A minibinder against a DUF4296 domain-containing protein

The starting design is a 93-residue minibinder that lays its strands and their connecting loops against the helices and loops of a DUF4296 domain-containing protein from Bacteroidales.

Target sequence: MKLKLKTIFFSAVILFSFFTCKGENYEIQKNRELLKDYFLCCCMYYGFKSTDLGNIDRSKSVYFDVLNYSLPALQKVDSLANNFISTIEISSYENKDSKNIIILSIEEYKSKRVDQFIKSMDIYMIKETLIRGEE

Starting design: MPSGAEFEALLVKLGADLFVVAEVDSSKLAEELLEALRRRPMYVKIKVEGEEKEFPAQAFLDEEGKRATIQAFLKDATLKLDGGEKPVKMRIV

This is the structural model for those sequences.
């Protein structure tokens, strides 16, 4: 018999750690989804800023009220979106009758590149603060 | 320490949007000022080139509890930025 009491105890400790990590991961994933949505809004801002839509839409700025990140994360995500949109302008010259800003931004938003970048912003995530609640 | 003490802060442009950020040693904050940081909503005044305006702000502590970060979105501000960043004065209201 290869299973021993220590093996059962070790397995139980691993399961308990998984439950604890799952709780934190849920809140982390919620924050990552908001920052990822912010990326998409940045893409729309940079993609349409020279149009009437760019003058009317305020979606990018609304996220400043709900994002749970320090400013460096917002700066880096904004820069990522701006750089991405610059690439689309080059591609758009090959098709004068269309600009594929929205569909290409949605594809990038869904990409592994953006998911990994958003995950790397976790170091800027605002955790428990003096200001948000006194315990 | 009296409320309204001024802090060094950094004005930062993010696309068309302006932000200010300050990092303050929490041990230098008087208890009254720490209480002001706990208010919701929190407000700060930003003084640039003789003009002062009030904005809603966030504040949070680092993991060690020794430094506070204060950041604010400067909605509808029209300040010019020659570089990416500019030092300004911030006051907690």
């Amino acid at each position: 018999m290869k299973l021993k009491l220590k093996t059962i105890f070790f397995s139980a400790v691993i399961l308990f750690s998984f439950f604890t990590c799952k709780g934190e991961n849920y809140e982390i994933q919620k924050n990552r989804e908001l920052l990822k949505d912010y990326f998409l809004c940045c893409c729309m801002y940079y993609g349409f800023k020279s149009t009437d839509l760019g003058n009317i839409d305020r979606s990018k700025s609304v996220y400043f009220d709900v994002l749970n990140y320090s400013l460096p994360a917002l700066q880096k995500v904004d820069s990522l979106a701006n750089n991405f949109i610059s690439t689309i302008e080059i591609s758009s010259y090959e098709n004068k009758d269309s600009k594929n800003i929205i569909i290409l931004s949605i594809e990038e938003y869904k990409s592994k590149r953006v998911d990994q970048f958003i995950k790397s912003m976790d170091i800027y995530m605002i955790k428990e603060t003096l200001i948000r609640g006194e315990e | 320490m009296p409320s309204g003490a001024e802090f060094e802060a950094l004005l930062v442009k993010l696309g068309a949007d302006l932000f200010v950020v300050a990092e303050v040693d929490s041990s230098k904050l008087a208890e009254e000022l720490l209480e002001a940081l706990r208010r919701r909503p929190m407000y700060v005044k930003i003084k640039v080139e003789g003009e002062e305006k009030e904005f809603p702000a966030q504040a949070f502590l680092d993991e060690e509890g020794k430094r506070a970060t204060i950041q604010a979105f400067l909605k509808d501000a029209t300040l010019k930025l020659d570089g990416g960043e500019k030092p300004v004065k911030m006051r907690i209201v």

Binder L14 rests against target L74, Q75 and D78, while binder F19, V21 and F73 cover a hydrophobic patch around target F64 and L71. Binder Q71 hydrogen-bonds to the target backbone, and binder D17 and E63 form salt bridges with target K60 and K127, respectively. All structures, like every gain, loss or lack of change, are computed rather than measured. Each round edits the reference, the best binder so far.

The first round applies R40I and Q58F to the starting design and gives a poorer predicted binder. Binder R40 only grazes target I131, as binder Q58 does target L67 and I126. With both made hydrophobic, the binder cannot be placed reliably, a loss these faint contacts do not explain.

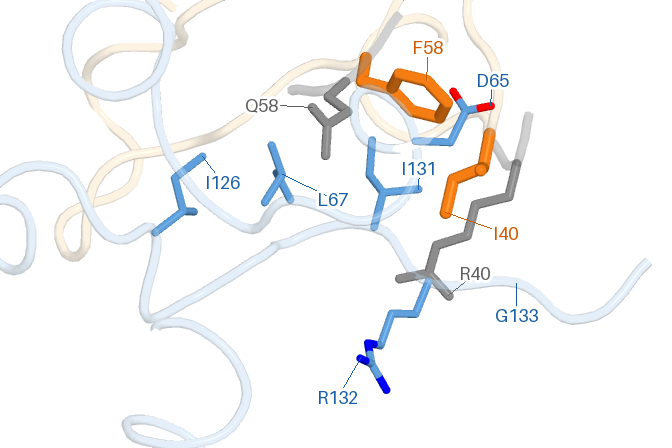
R40I and Q58F near target L67, I126 and I131, with old side chains gray, new ones orange and target residues blue. These views use one predicted model apiece and draw its polar contacts as dashes; the text follows the consensus of the predictions, so the two can differ.

G15L with R40A makes a far poorer predicted binder, with no settled position. Binder G15 lies in a loop that skims target Y45, Y46 and D78. Leucine may crowd that spot or strain a turn suited to glycine, although binder R40 is again removed and could share the blame.

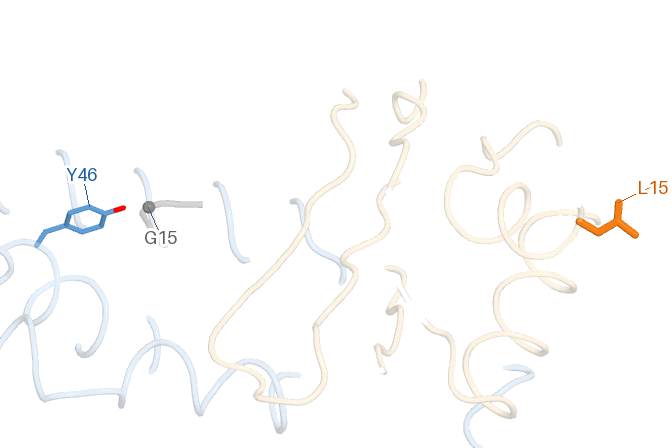
G15L beside target Y46, with the variant laid onto the reference pose.

After V12Q and L14E, the design is a far poorer predicted binder and lacks a dependable fit. Both edits make the binder's first strand more polar. V12 has little contact to lose, but replacing L14 removes a nonpolar partner for target L74 and would bring a negative charge near target D78, a likely repulsion.

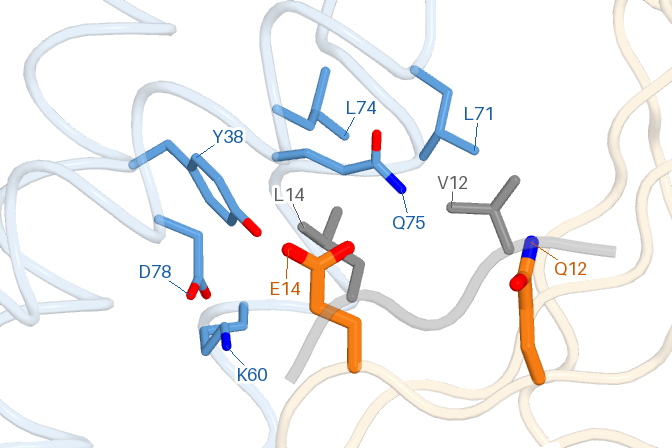
V12Q and L14E facing target L71, L74, Q75 and D78.

A16P with D17W makes a better predicted binder, which becomes the reference. Proline keeps alanine's contact with target Y45 and may stiffen the loop. Tryptophan trades the salt bridge for broad contact with target Y45, K60, S61 and F64. The binder also shifts, bringing its P41 against target I126 and E128. Either edit could be responsible.

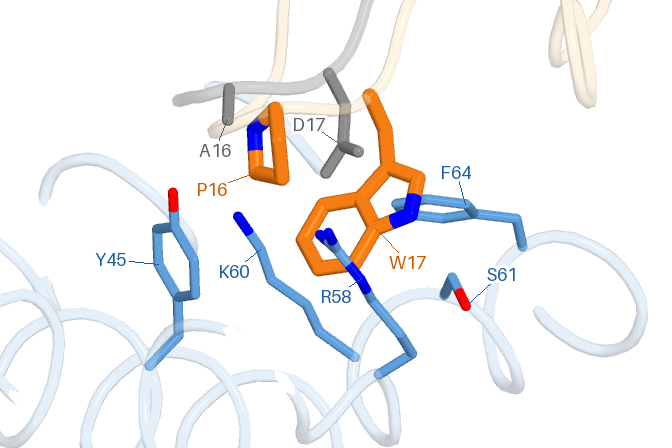
A16P and D17W beside target Y45, K60, S61 and F64.

The next round, L14W with P16R, gives a far poorer predicted binder. Binder W14 reaches target F64 and L71 but leaves target D78, and binder Q71 no longer leans on target L71. The new arginine gives up target Y45 and sits near target R58. Excess bulk and repulsion between positive charges are both plausible costs.

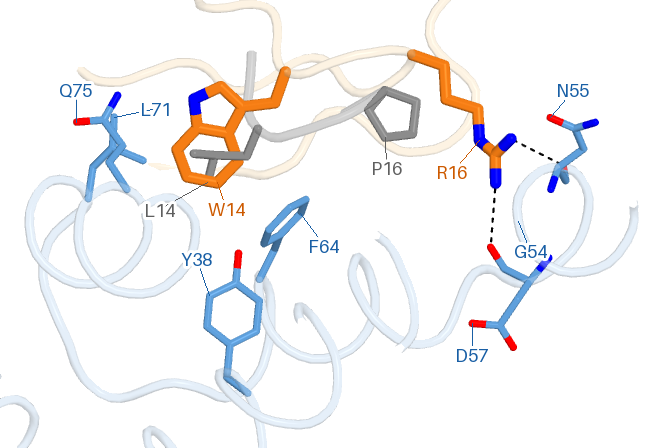
L14W and P16R with target Y38, D57, F64, L71 and Q75.

V21M and Q58G yield a far poorer predicted binder whose placement is uncertain. Binder V21, on the second strand, meets target L71, where the longer methionine may not fit. Binder Q58 contributes little contact, but glycine could loosen the fourth strand that carries it.

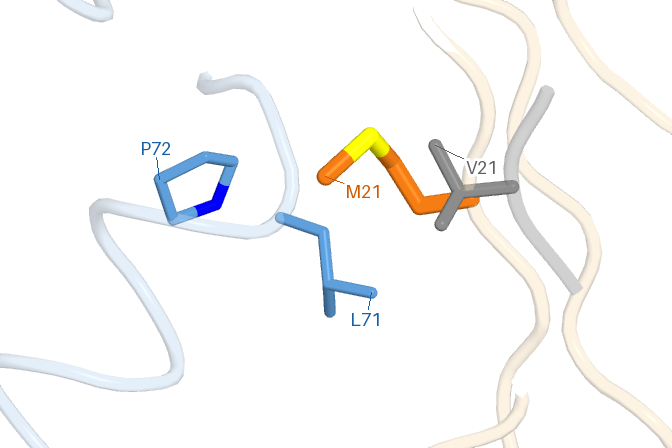
V21M next to target L71 and P72.

With P41R and E63T, the result is a far poorer predicted binder. The arginine keeps target I126 and hydrogen-bonds to target N68 but leaves target E128, while binder position 63 stays marginal. Despite some new contacts elsewhere, binder W17 loses target Y45 and F64, and that lost aromatic packing may outweigh the gains.

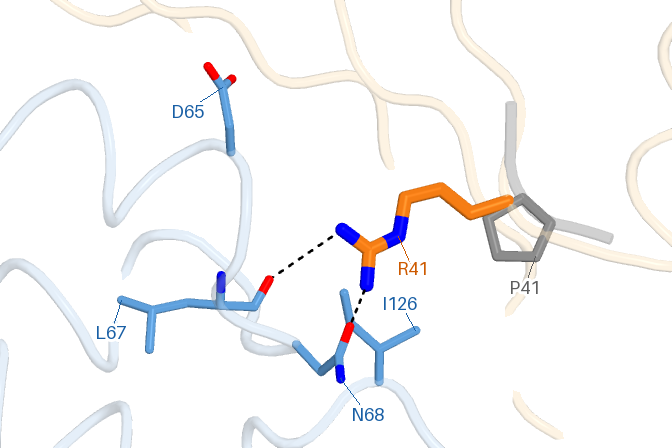
P41R near target N68 and I126, with the old binder laid onto the new pose.

Pairing P41L with Q71L produces a far poorer predicted binder that finds no clear seat. Binder Q71, on the fifth strand, hydrogen-bonds to the backbone of target Y69 and L71, which a leucine side chain cannot do. Replacing binder P41 may also reshape the loop against target I126 and E128.

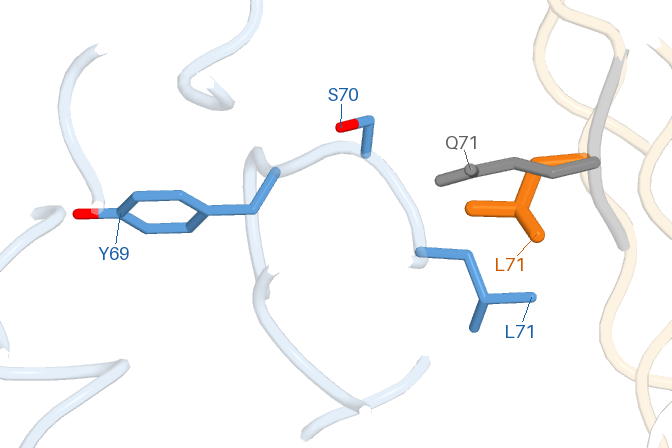
Binder Q71L by target Y69, S70 and L71, with the variant overlaid on the reference pose.

The design carrying L14N and Q58I is a far poorer predicted binder, and its position is unresolved. Asparagine is close to leucine in size but polar, so it probably suits target L74 less well even without a charge. The effect of isoleucine at the lightly engaged binder position 58 cannot be separated.

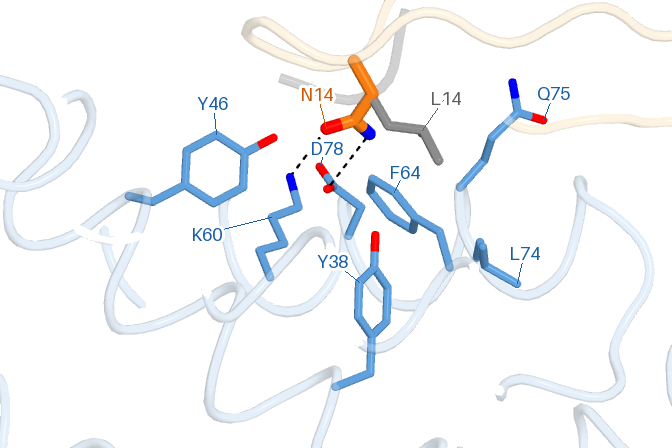
L14N among target L74, Q75 and D78.

The design carrying L14I and E49P is a better predicted binder and takes over as the reference. Isoleucine keeps target L74, Q75 and D78 and adds target L71, and its branched shape generally suits a strand. Binder position 49 has no lasting target contact before or after, but proline could steady its loop, so the credit remains open.

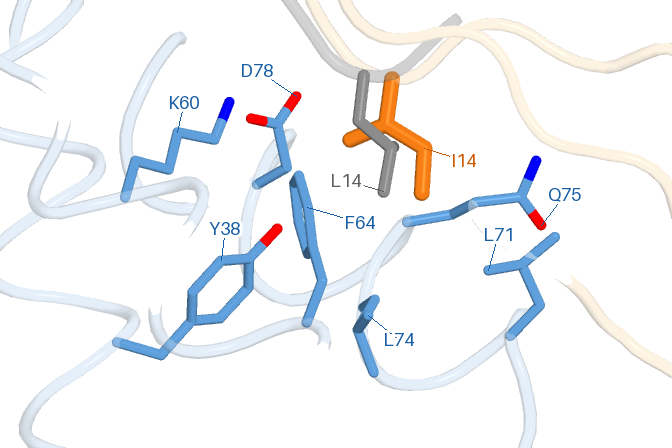
L14I among target L71, L74, Q75 and D78.

I14R and F60Q give a far poorer predicted binder with no reliable docking. Each replaces a nonpolar contact residue. Arginine would put a charge beside target L71 and L74, and glutamine removes the ring that rests on target S70 and I126.

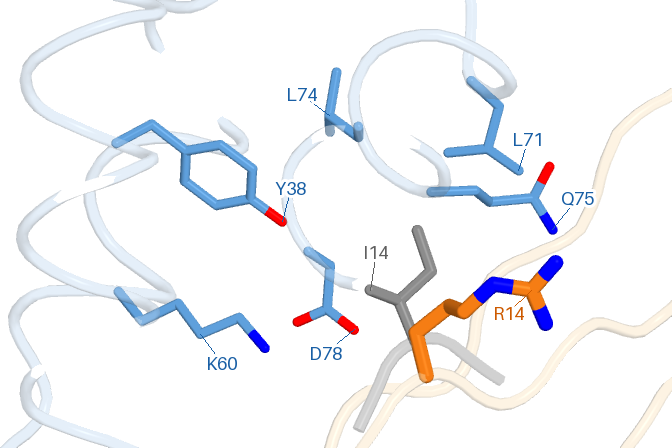
I14R near target L71, L74 and D78, with the variant set on the reference pose.

A round with P16I and F60L also ends in a far poorer predicted binder of uncertain placement. Both sites stay hydrophobic, which suggests that shape matters too. The loop by target Y45 loses proline's constraint, and leucine may not cover target S70 and I126 as a flat ring does.

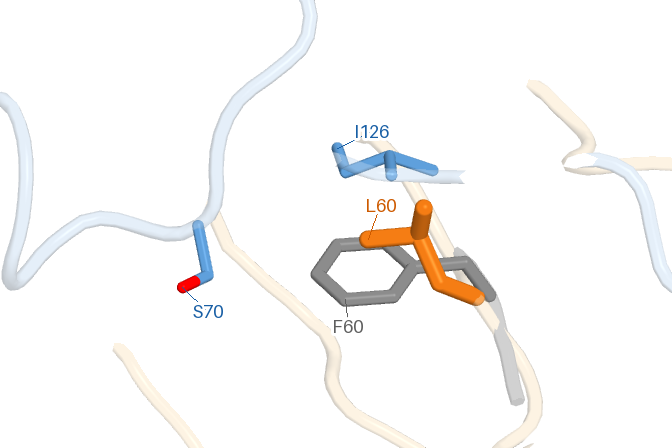
F60L beside target S70 and I126, with the variant in the reference pose.

I14Q together with Q71N makes a far poorer predicted binder, without a well-defined complex. Glutamine would set an amide against target L71 and L74. Asparagine keeps the amide at binder position 71 but is one carbon shorter, perhaps too short to reach the target backbone.

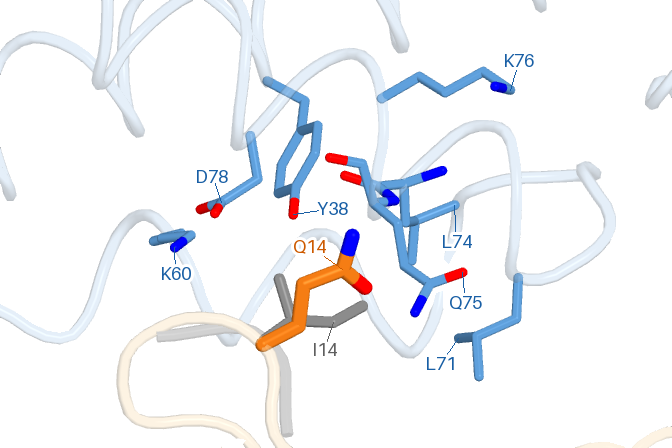
I14Q facing target L71, L74 and Q75, with the variant superposed on the reference pose.

E63F and F73G leave the design a far poorer predicted binder that cannot be positioned with confidence. In this reference binder E63 pairs with target K127 and binder F73 lies on target F64. The edits remove both the charge and that ring, and glycine may weaken the fifth strand as well.

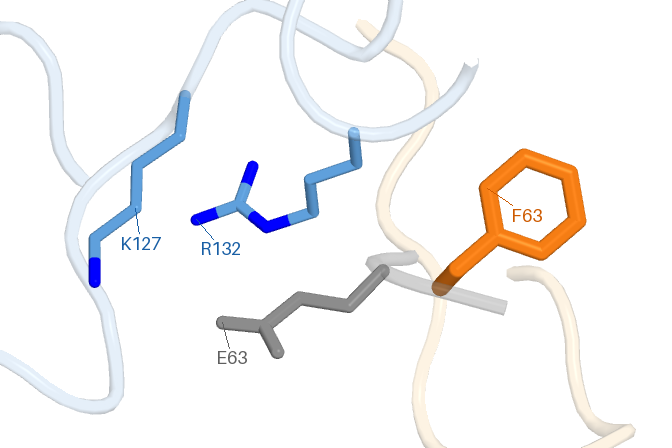
E63F near target K127 and R132, with the variant laid onto the reference pose.

P16F with Q58Y is a poorer predicted binder. Binder F16 stays on target Y45 and adds a backbone hydrogen bond to it, while binder Y58 settles against target I126. However, the salt bridge from binder E63 to target K127 disappears. That loss, or a looser loop without proline, may outweigh the added contact.

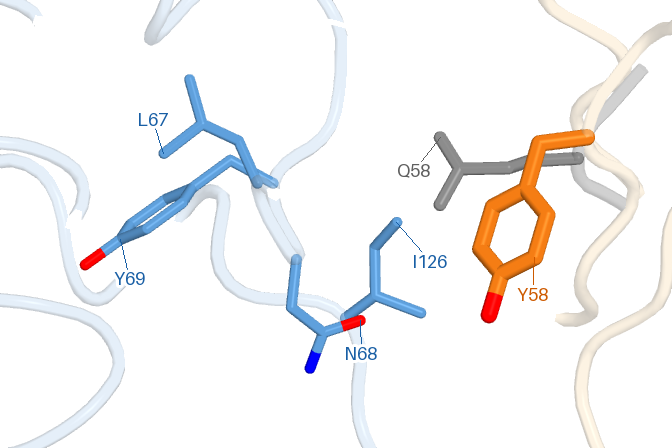
Q58Y beside target L67, N68, Y69 and I126.

Combining I14N and F19L gives a far poorer predicted binder with no convincing fit. Binder position 14 again turns polar, and the second strand loses the ring that spans target F64 and L71. Both edits probably thin the cover over the same hydrophobic surface.

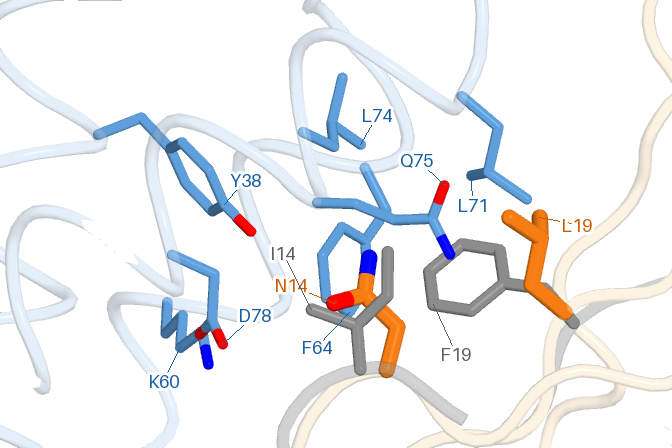
I14N and F19L against target F64, L71 and L74, with the variant in the reference pose.

Combining W17D and F73Q gives a better predicted binder, the new reference. The restored aspartate regains its salt bridge with target K60 and hydrogen-bonds to target S61. Binder Q73 stays against target F64 and bonds to the backbone of target S61. The binder shifts, so that its I14 backbone and P16 engage target K60 and its P41 reaches target L130. Aspartate may suit this site especially well alongside glutamine, though neither edit is tested alone.

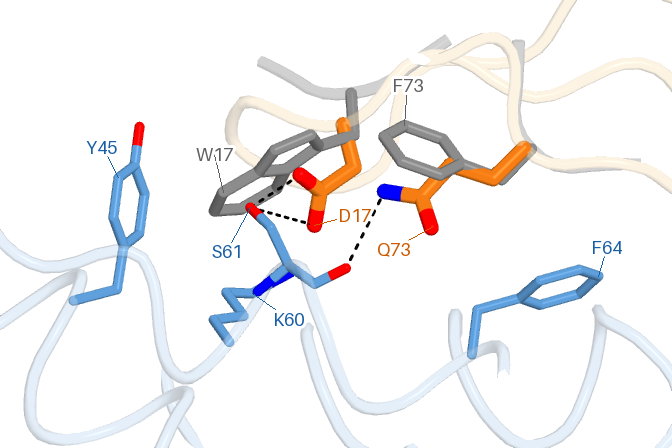
W17D and F73Q around target K60, S61 and F64.

I14T with D17W turns this reference into a far poorer predicted binder. The smaller, more polar threonine retains only target D78. Tryptophan touches target K60 but cannot pair with its charge, and binder Q73 loses its bond to target S61. The polar network appears to unravel, despite a new bond from binder Y43 to the backbone of target D65.

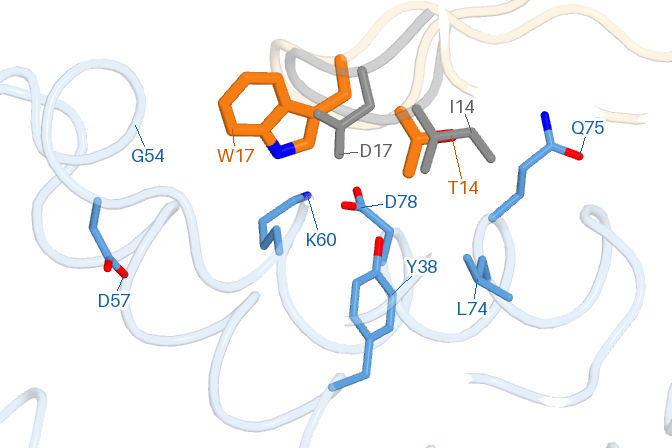
I14T and D17W with target K60, L74, Q75 and D78.

Y43S and Q58Y give a comparable predicted binder, and the reference stays. Serine lets go of target I131, and the new tyrosine trades contacts with target F64 and L130, including a hydrogen bond, for target I126. These contacts may be dispensable, or the changes may offset each other.

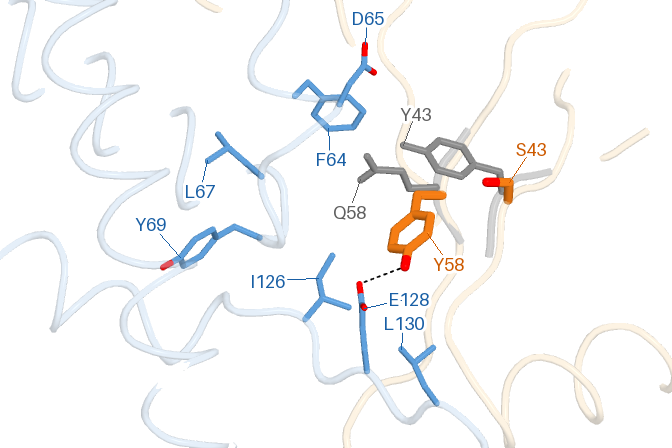
Y43S and Q58Y near target F64, I126 and L130.

The best design comes from the W17D and F73Q round. It differs from the start by L14I, A16P, E49P and F73Q, and is a far better predicted binder with a confidently modelled interface.

Final design: MPSGAEFEALLVKIGPDLFVVAEVDSSKLAEELLEALRRRPMYVKIKVPGEEKEFPAQAFLDEEGKRATIQAQLKDATLKLDGGEKPVKMRIV

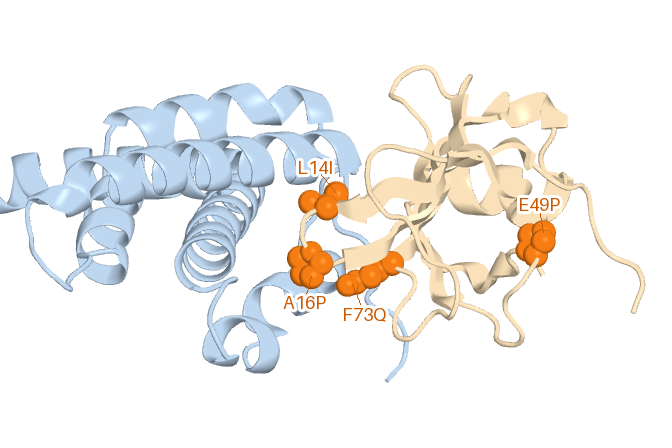
The final complex, with the target pale blue, the binder pale orange and side chains that differ from the start as orange spheres.

Against this target, the predictions favor a hydrophobic center of binder I14, F19 and V21 over target F64, L71 and L74, flanked by binder P16 on target Y45 and binder P41 and F60 on target I126. Around it they favor polar groups with definite partners: acids at binder 17 and 63 for target K60 and K127, and glutamines at binder 71 and 73 for the target backbone. Binder positions 43 and 58 appear more tolerant. Because the edits come in pairs, each preference is an inference, but the predictions argue against polar, charged or very bulky residues at binder 14, a positive charge near target R58, glycine in the strands, and loss of the rings at binder 19 and 60.